# Shaping a nanobody against an AMP-binding protein

The target is an AMP-binding protein from Burkholderiaceae, possibly a single domain of it: QVLVDFNRSEAPWPAERTVHQLFEAVVASRPEAIAVAHGQHALSYDALNRRANRIAHALIEIGVRPDQRVAISAERGIDTVAGLLGVLKAGAAYVPLDPAYPPARIEHMLRDSAPVALLTQAALADKL

The starting binder is a 112-residue nanobody: EVQLVESGGGLVQAGGSLRLSCVASGISFDFFLFAWYRQPPGNERDWVATIMSGNTNYADSVKGRFTVSRDNAKNTLYLQMNSLEPEDTATYYCWDIPIAIWGQGTLVTVSS

Structure prediction before any mutation:
């Protein structure tokens, strides 16, 4: 199970912050706290943020532009959280593709969303 | 922990071909986000190629000659190098982008 904890300050909350901006605020205040855990593995807010930043940079380098869509197909876990944050940090929108969906449904979703890139795990790559 | 081990380097004549491998070991192999870099003797590391789940991007100097591929069952990244030139002489490294780790490198020497 993946656990993410966002502690909020008592100050008024800005109405238009994005999810990754809220995450970055938590990193600034609690860098060493555990942000995600799955099985025997855990990452602090700082470590998760750095991993997500590297994913975002890689997406931009291959040509992903703001407001484009990136599909994510991965099992639940730390990589999925890092990938989602990476897509958001690149200024893109994510399209979640559950690996358990029938191939026809995945094909329809890909056609409708027209993502410019796909993040997937090695074990899942051949199914897509 | 996670380790990357490059292999397949060696001495090859100009115009020849060589295939490098990068095997990942340790905890599970994450997303398909890897890069190849090379360090010519006495120089800085230069970017060669990036692969993301089948999307690839190449440095201009290697486009059309180098191809990155992956064998998911073996957790192995490949760099196929064709039409090699003496300027391709370097130690080649693979790089795991999300985790930010390097392999030990494998030396490629291209003789004229």
């Amino acid at each position: 199970q993946v656990l993410v904890d966002f502690n909020r300050s008592e100050a008024p909350w800005p109405a238009e912050r994005t999810v990754h901006q809220l995450f970055e605020a938590v990193v600034a205040s609690r860098p060493e706290a555990i942000a995600v855990a799955h099985g025997q593995h855990a990452l602090s807010y700082d470590a998760l943020n750095r991993r997500a930043n590297r994913i975002a940079h890689a997406l931009i380098e291959i040509g992903v532009r703001p407001d484009q869509r990136v599909a994510i197909s991965a099992e639940r876990g730390i990589d999925t959280v890092a990938g989602l944050l990476g897509v958001l940090k690149a200024g893109a929108a994510y399209v979640p593709l559950d690996p358990a969906y029938p191939p026809a449904r995945i094909e329809h979703m890909l056609r409708d969303s027209a993502p410019v890139a796909l993040l997937t795990q090695a074990a899942l790559a051949d199914k897509l | 922990e996670v380790q990357l081990v490059e292999s397949g380097g060696g001495l090859v004549q100009a115009g020849g071909s060589l295939r490098l491998s990068c095997v990942a070991s340790g905890i599970s192999f994450d997303f398909f986000l890897f890069a190849w870099y090379r360090q010519p003797p006495g120089n800085e590391r230069d970017w060669v190629a990036t692969i993301m789940s089948g999307n690839t991007n190449y440095a201009d100097s290697v486009k059309g000659r180098f191809t990155v591929s992956r064998d998911n069952a073996k957790n192995t990244l490949y760099l196929q190098m064709n039409s090699l030139e003496p300027e391709d002489t370097a130690t080649y490294y693979c790089w795991d982008i999300p985790i930010a780790i390097w392999g030990q490198g494998t030396l490629v020497t291209v003789s004229s």

The site combines a hydrophobic patch (target Ile55, Ala58, Ile62 and Leu119) with exposed backbone around Leu118 and Thr120, bordered by charged Arg51, Arg54, Glu61 and Asp79. All three nanobody CDR loops reach it. Numbering is sequential along each chain, without an antibody scheme.

All structures and binding outcomes here come from computation, not measurement. Substitutions are always in the binder, and each mutant is built on and compared with the running best.

## 1. What does S53V do?

Ser53 in CDR2 hydrogen-bonds to the backbone of target Leu118 and Thr120. The mutant is a better predicted binder and becomes the running best. Val53 packs against Thr120, and binder Asp30 gains a backbone hydrogen bond to target Asp79. Compact nonpolar contact apparently outweighs the lost serine bonds.

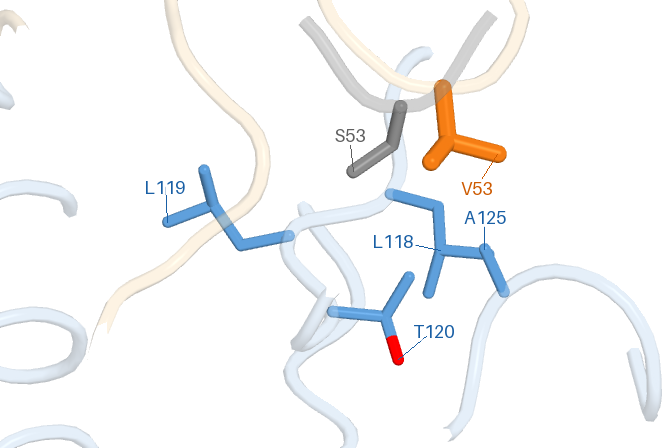
S53V near target Leu118 and Thr120, with the old side chain gray, the new one orange and target residues blue. Throughout, dashed lines are the polar contacts of just the one model drawn; the text follows the consensus of the predictions, so the two can differ.

## 2. How does M52W + N57W + I97L + A100Q fare?

Met52 lies against target Leu59, Ile62, Ala117 and Leu119, while Asn57 bonds to the Glu61 backbone and touches Ile62. In CDR3, Ile97 and Ala100 meet target Arg54. Predicted affinity falls sharply, and no reliable pose emerges. Two tryptophans may crowd the surface around Ile62, though no substitution is isolated.

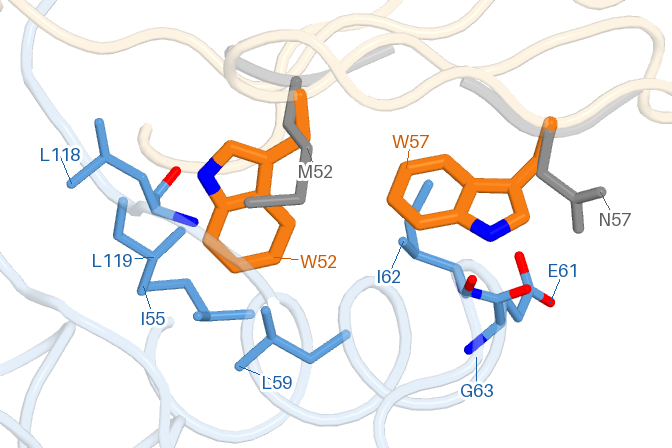
M52W and N57W overlaid on the earlier pose, near target Glu61, Ile62 and Leu119.

## 3. What follows from V53L + N55Y?

Val53 rests on target Thr120, and Asn55 on target Ile62. The pair is computed to be strongly unfavorable. The nanobody docks differently, with Leu53 against target Ala35, Val36 and Tyr45, and Tyr55 against Val26. The enlarged CDR2 probably no longer fits its original site.

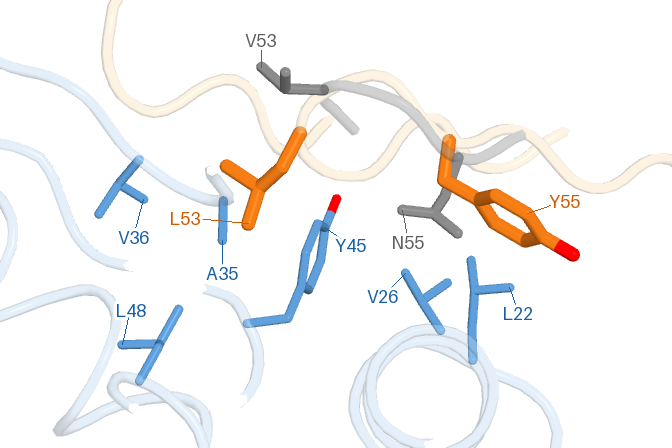
V53L and N55Y near target Val26, Ala35 and Tyr45, with the old binder overlaid on the new pose.

## 4. What about F29W + F31S + F32L + N57L?

In CDR1, Phe29 touches target His41, Phe31 nestles among Ile55, Ile72, Ala74 and Leu119, and Phe32 contacts Thr120 and Ala122. Asn57 bonds to the target's Glu61 backbone. The result is a large predicted loss, with no dependable pose. Serine would leave the Phe31 pocket mostly empty, one plausible cause among several.

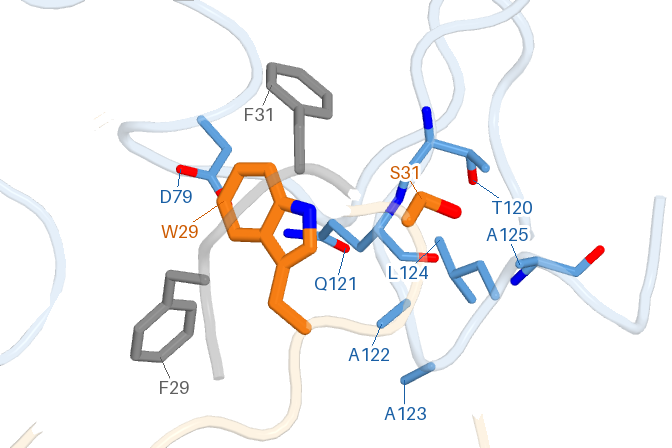
F31S and F29W overlaid on the earlier pose, near target Asp79, Thr120 and Gln121.

## 5. How does P98D affect binding?

Pro98 packs against target Arg51 and Ile55, and its backbone bonds to Arg54. The substitution is predicted to impair binding. Asp98 forms a salt bridge with Arg51, but the Arg54 bond disappears, as do contacts from binder Ile97 to target Ala58 and binder Ala100 to Arg54. The new charge pair seems not to repay this looser CDR3 fit.

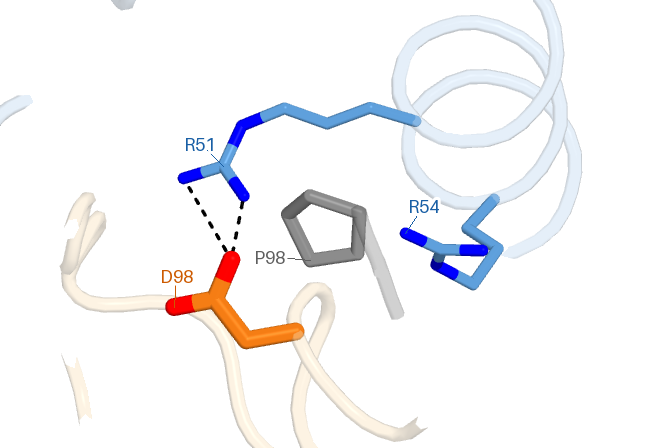
P98D near target Arg51 and Arg54, with the old binder overlaid on the new pose.

## 6. What happens with F32I?

Phe32 touches target Ala122 and shares a backbone-to-backbone hydrogen bond with Thr120. The mutant is a much poorer predicted binder. The pose shifts, and Ile32 makes no lasting contact. Branching close to the backbone may disturb the loop shape that this bond requires.

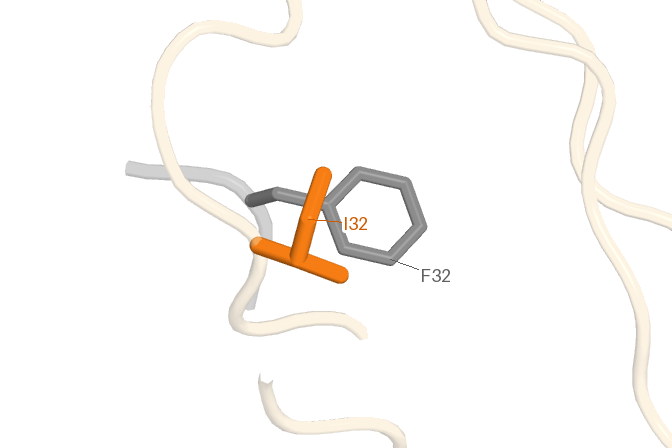
F32I, with the old binder overlaid on the new pose.

## 7. Where does M52F + V53S + I97V + A100R lead?

Met52 covers target Ile62 and Leu119, Val53 meets Thr120, and Ile97 and Ala100 lean on Arg54. Predicted affinity drops steeply, and no placement is convincing. Besides reversing S53V, the set puts a rigid ring at 52 and a positive charge near target Arg54, either of which could contribute.

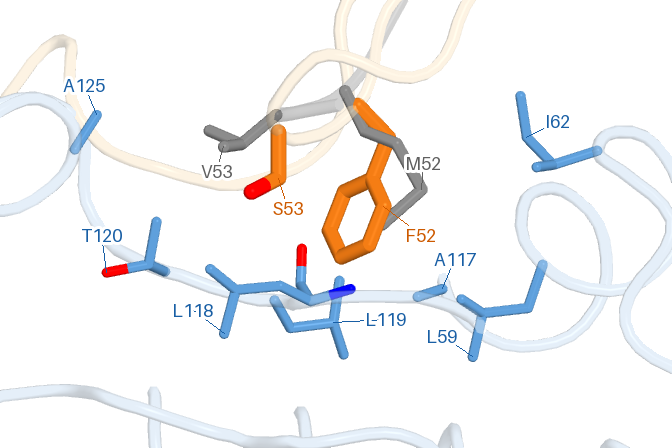
M52F and V53S overlaid on the earlier pose, near target Ile62, Leu119 and Thr120.

## 8. What does V53L do alone?

Val53 sits against target Thr120. Lengthening it is predicted to impair binding severely, and the pose becomes uncertain. Since serine and valine both fit here, leucine is probably too long. This substitution could by itself account for mutant 3's result.

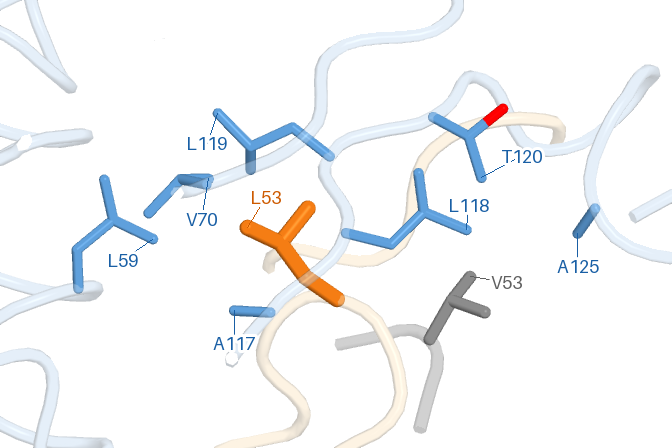
V53L overlaid on the earlier pose, near target Leu118, Thr120 and Ala125.

## 9. How does P98L fare?

Pro98 contacts target Arg51, Arg54 and Ile55. Leucine is computed to be highly unfavorable, leaving no trustworthy pose. It likely adds bulk and loosens the loop without offering the arginines a charge partner.

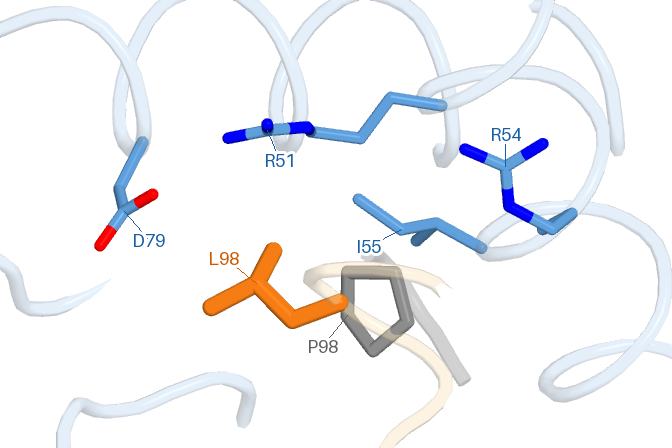
P98L overlaid on the earlier pose, near target Arg51, Arg54 and Ile55.

## 10. What comes of F29I + D30G + F31I + P98S?

Phe29 touches target His41, Asp30 bonds through its backbone to Asp79 despite their like charges, Phe31 fills its pocket, and Pro98 meets Arg51 and Ile55. This is a far poorer predicted binder, with no settled pose. A smaller residue at 31 and a flexible glycine beside it may unseat CDR1.

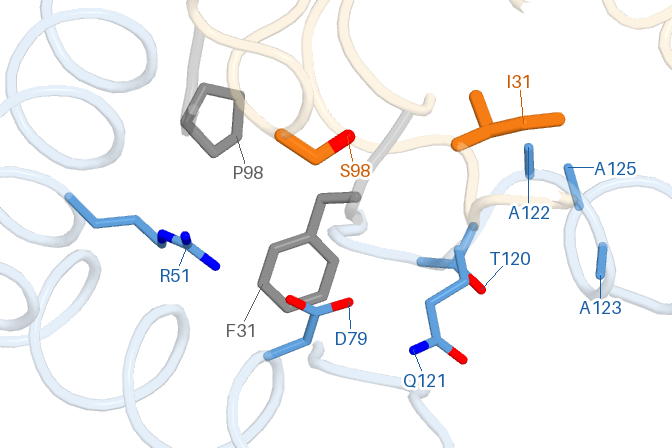
F31I and P98S overlaid on the earlier pose, near target Arg51, Asp79 and Thr120.

## 11. What is the effect of N55F?

Asn55 lies against target Ile62. Predicted affinity falls a long way, and the complex cannot be placed reliably. Together with tyrosine in mutant 3, this suggests that an aromatic ring fits poorly here, despite the hydrophobic neighbor.

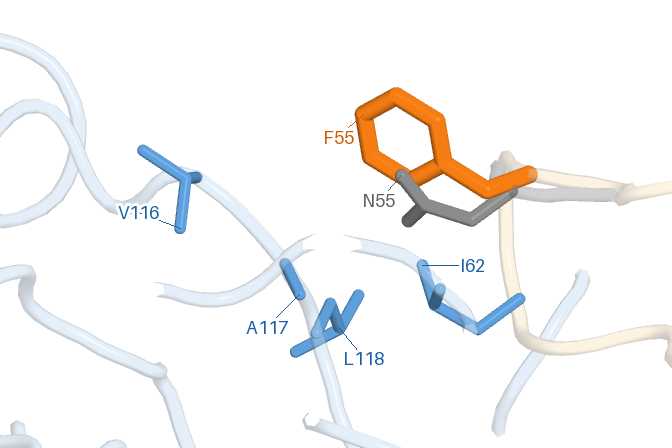
N55F overlaid on the earlier pose, near target Ile62, Val116 and Ala117.

## 12. How does F29I + P98S compare?

Phe29 contacts target His41, and Pro98 contacts Arg51, Arg54 and Ile55. The pair brings a large predicted loss. Ile29 makes a backbone hydrogen bond to target Gln121, while Ser98 keeps the Arg54 and Ile55 contacts but not Arg51. These modest differences do not explain so large an effect.

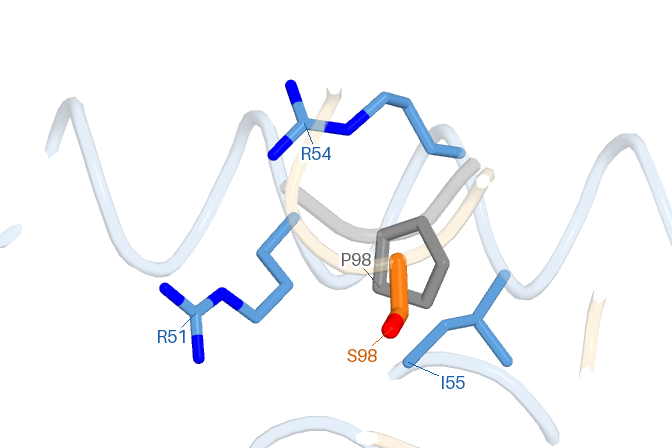
P98S near target Arg51, Arg54 and Ile55.

## 13. What does P98D + A100D do?

Pro98 sits by target Arg51 and Ile55, and both it and Ala100 contact Arg54. The pair is predicted to improve binding and joins S53V in the running best. Asp98 forms a salt bridge with Arg51 and keeps the backbone bond to Arg54, against which Asp100 packs. Comparison with mutant 5 shows that A100D makes the difference when Asp98 is present, perhaps by holding CDR3 against both arginines.

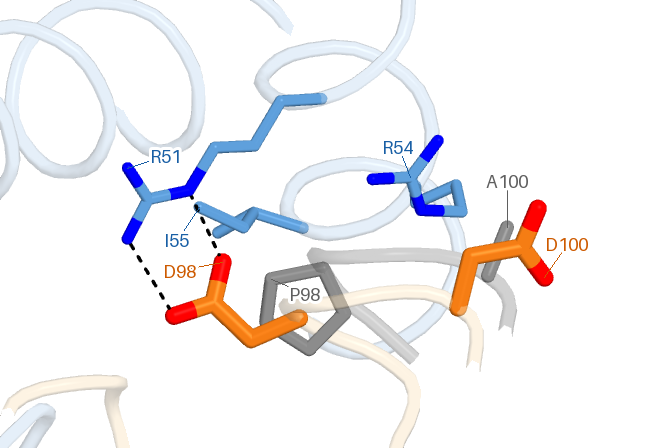
P98D and A100D near target Arg51, Arg54 and Ile55.

## 14. What about D30V + T50V + I97Q + I99D?

Asp30 now shares a backbone bond with target Ala122, and Thr50 bonds to Glu61 and touches Ile62. Ile97 rests on target Arg54 and Ala58, while Ile99 only grazes Arg54. The set is computed to be very unfavorable, without a credible pose. Losing the Thr50 hydroxyl or Ile97's nonpolar packing may be responsible.

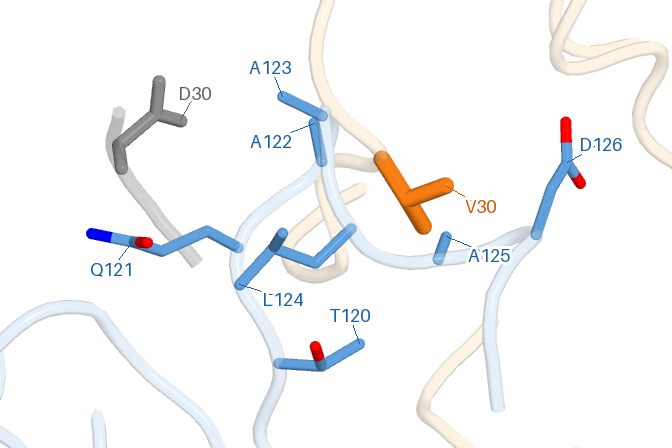
D30V overlaid on the earlier pose, near target Gln121 and Ala122.

## 15. What follows from F31T + I97T + D98N + D100R?

Phe31 occupies the pocket by target Leu119, Ile97 touches Ala58, and Asp98 and Asp100 face Arg51 and Arg54. Predicted affinity plunges, and no clear pose remains. The mutant shrinks two hydrophobic residues and turns an acidic loop positive beside the target's arginines, all likely costs.

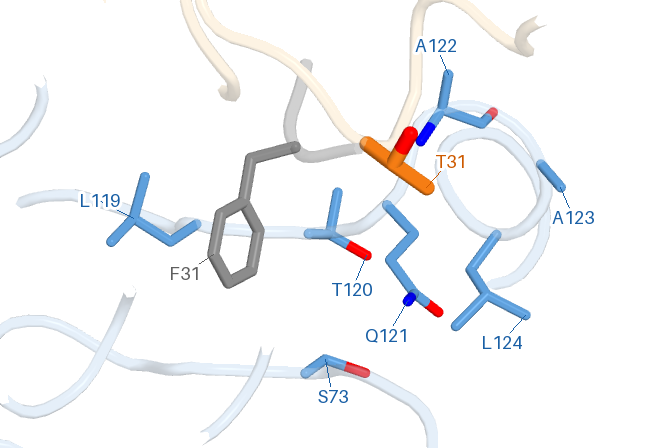
F31T overlaid on the earlier pose, near target Leu119, Thr120 and Gln121.

## 16. How does F29S + F32W + T50K + T56Y fare?

Phe29 now bonds through its backbone to target Gln121. Phe32 meets target Thr120 and Ala122, Thr50 contacts Glu61 and Ile62, and Thr56 brushes Ile62. The mutant is a much poorer predicted binder. Ser29 bonds to target Asp79, Trp32 adds contact with Ala125, and Lys50 forms a salt bridge with Glu61. However, Tyr56 finds no steady partner, and binder Trp47 loses its hold on Glu61. The contacts leave the size of the loss unexplained.

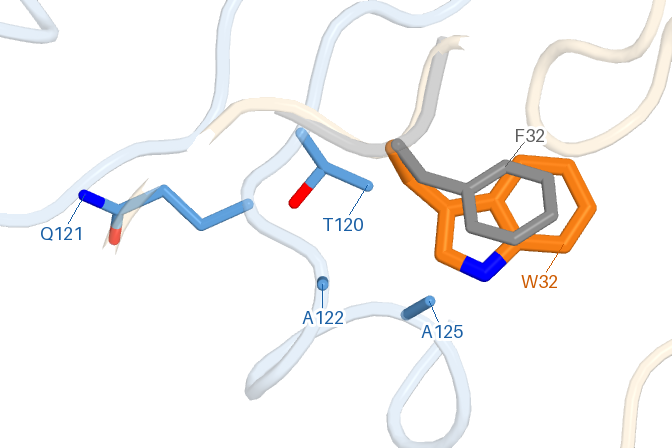
F32W near target Thr120, Ala122 and Ala125.

## 17. What happens with F31N + L33V + N55T + I97Q?

Phe31 fills its pocket, Leu33 covers target Ile55 and Ala58, and Ile97 meets Arg54 and Ala58. Asn55 now bonds to the target's Val116 backbone and touches Ile62 and Ala117. A large predicted loss follows, with the pose unresolved. Smaller or more polar residues probably cover the hydrophobic patch poorly.

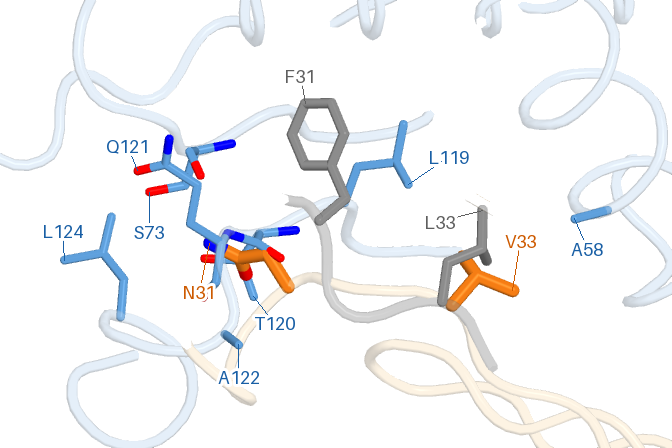
F31N and L33V overlaid on the earlier pose, near target Ala58, Leu119 and Thr120.

## 18. What comes of F29S + D30R + M52T + G54T?

Phe29 and Asp30 make backbone bonds to target Gln121 and Ala122, respectively. Met52 spreads over target Leu59, Ile62 and Ala117 to Leu119, while Gly54 has no regular partner. The result is a predicted gain, and all four substitutions are kept. Ser29 hydrogen-bonds to target Asp79 and Gln121, whereas Arg30 makes only glancing contact. Thr52 retains just Ile62, but Thr54 packs on target Leu118 and bonds to its backbone, and binder Leu33 reaches Leu119. The new hydrogen bonds may drive the gain, though no substitution can be credited alone.

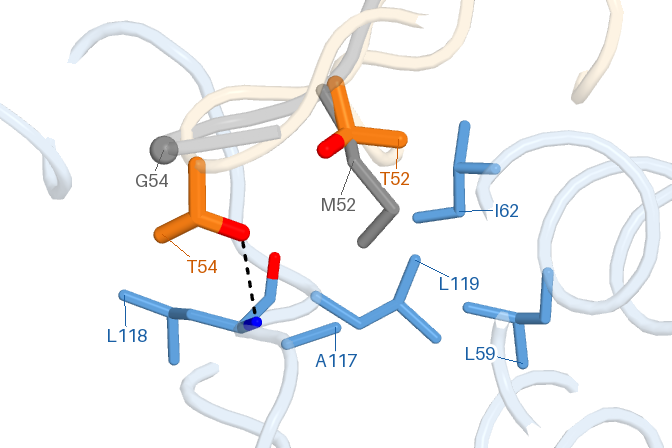
M52T and G54T near target Ile62, Leu118 and Leu119.

## The final design

Mutant 18 is the overall best and a far better predicted binder than the start. It carries F29S + D30R + M52T + S53V + G54T + P98D + A100D.

Its sequence is: EVQLVESGGGLVQAGGSLRLSCVASGISSRFFLFAWYRQPPGNERDWVATITVTNTNYADSVKGRFTVSRDNAKNTLYLQMNSLEPEDTATYYCWDIDIDIWGQGTLVTVSS

Its interface is modelled with confidence and includes a salt bridge between binder Asp100 and target Arg54.

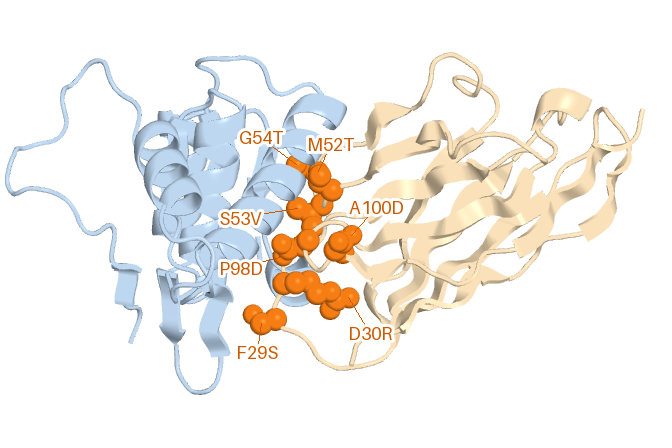
The final complex, with the target pale blue, the binder pale orange and side chains that differ from the start as orange spheres.

## What this target wants

The predictions favor a hydrophobic center, with binder Phe31 in the pocket by target Ile55 and Leu119, and Leu33 and Ile97 on the adjoining surface. Every replacement of these three accompanies a large predicted loss, though always alongside other substitutions. Binder Phe32 is favored over isoleucine where the backbone pairs with target Thr120.

In CDR2, the predictions favor compact side chains: valine at 53, threonines at 52 and 54, and asparagines at 55 and 57, with the last three bonding to target backbone. Serine at 29 suits target Asp79 and Gln121 in the final combination. In CDR3, aspartates at 98 and 100 together complement target Arg51 and Arg54.

The predictions argue against leucine at binder position 53 or 98, aromatic bulk in CDR2, Asp98 without Asp100 and, less certainly, positive charge at 100.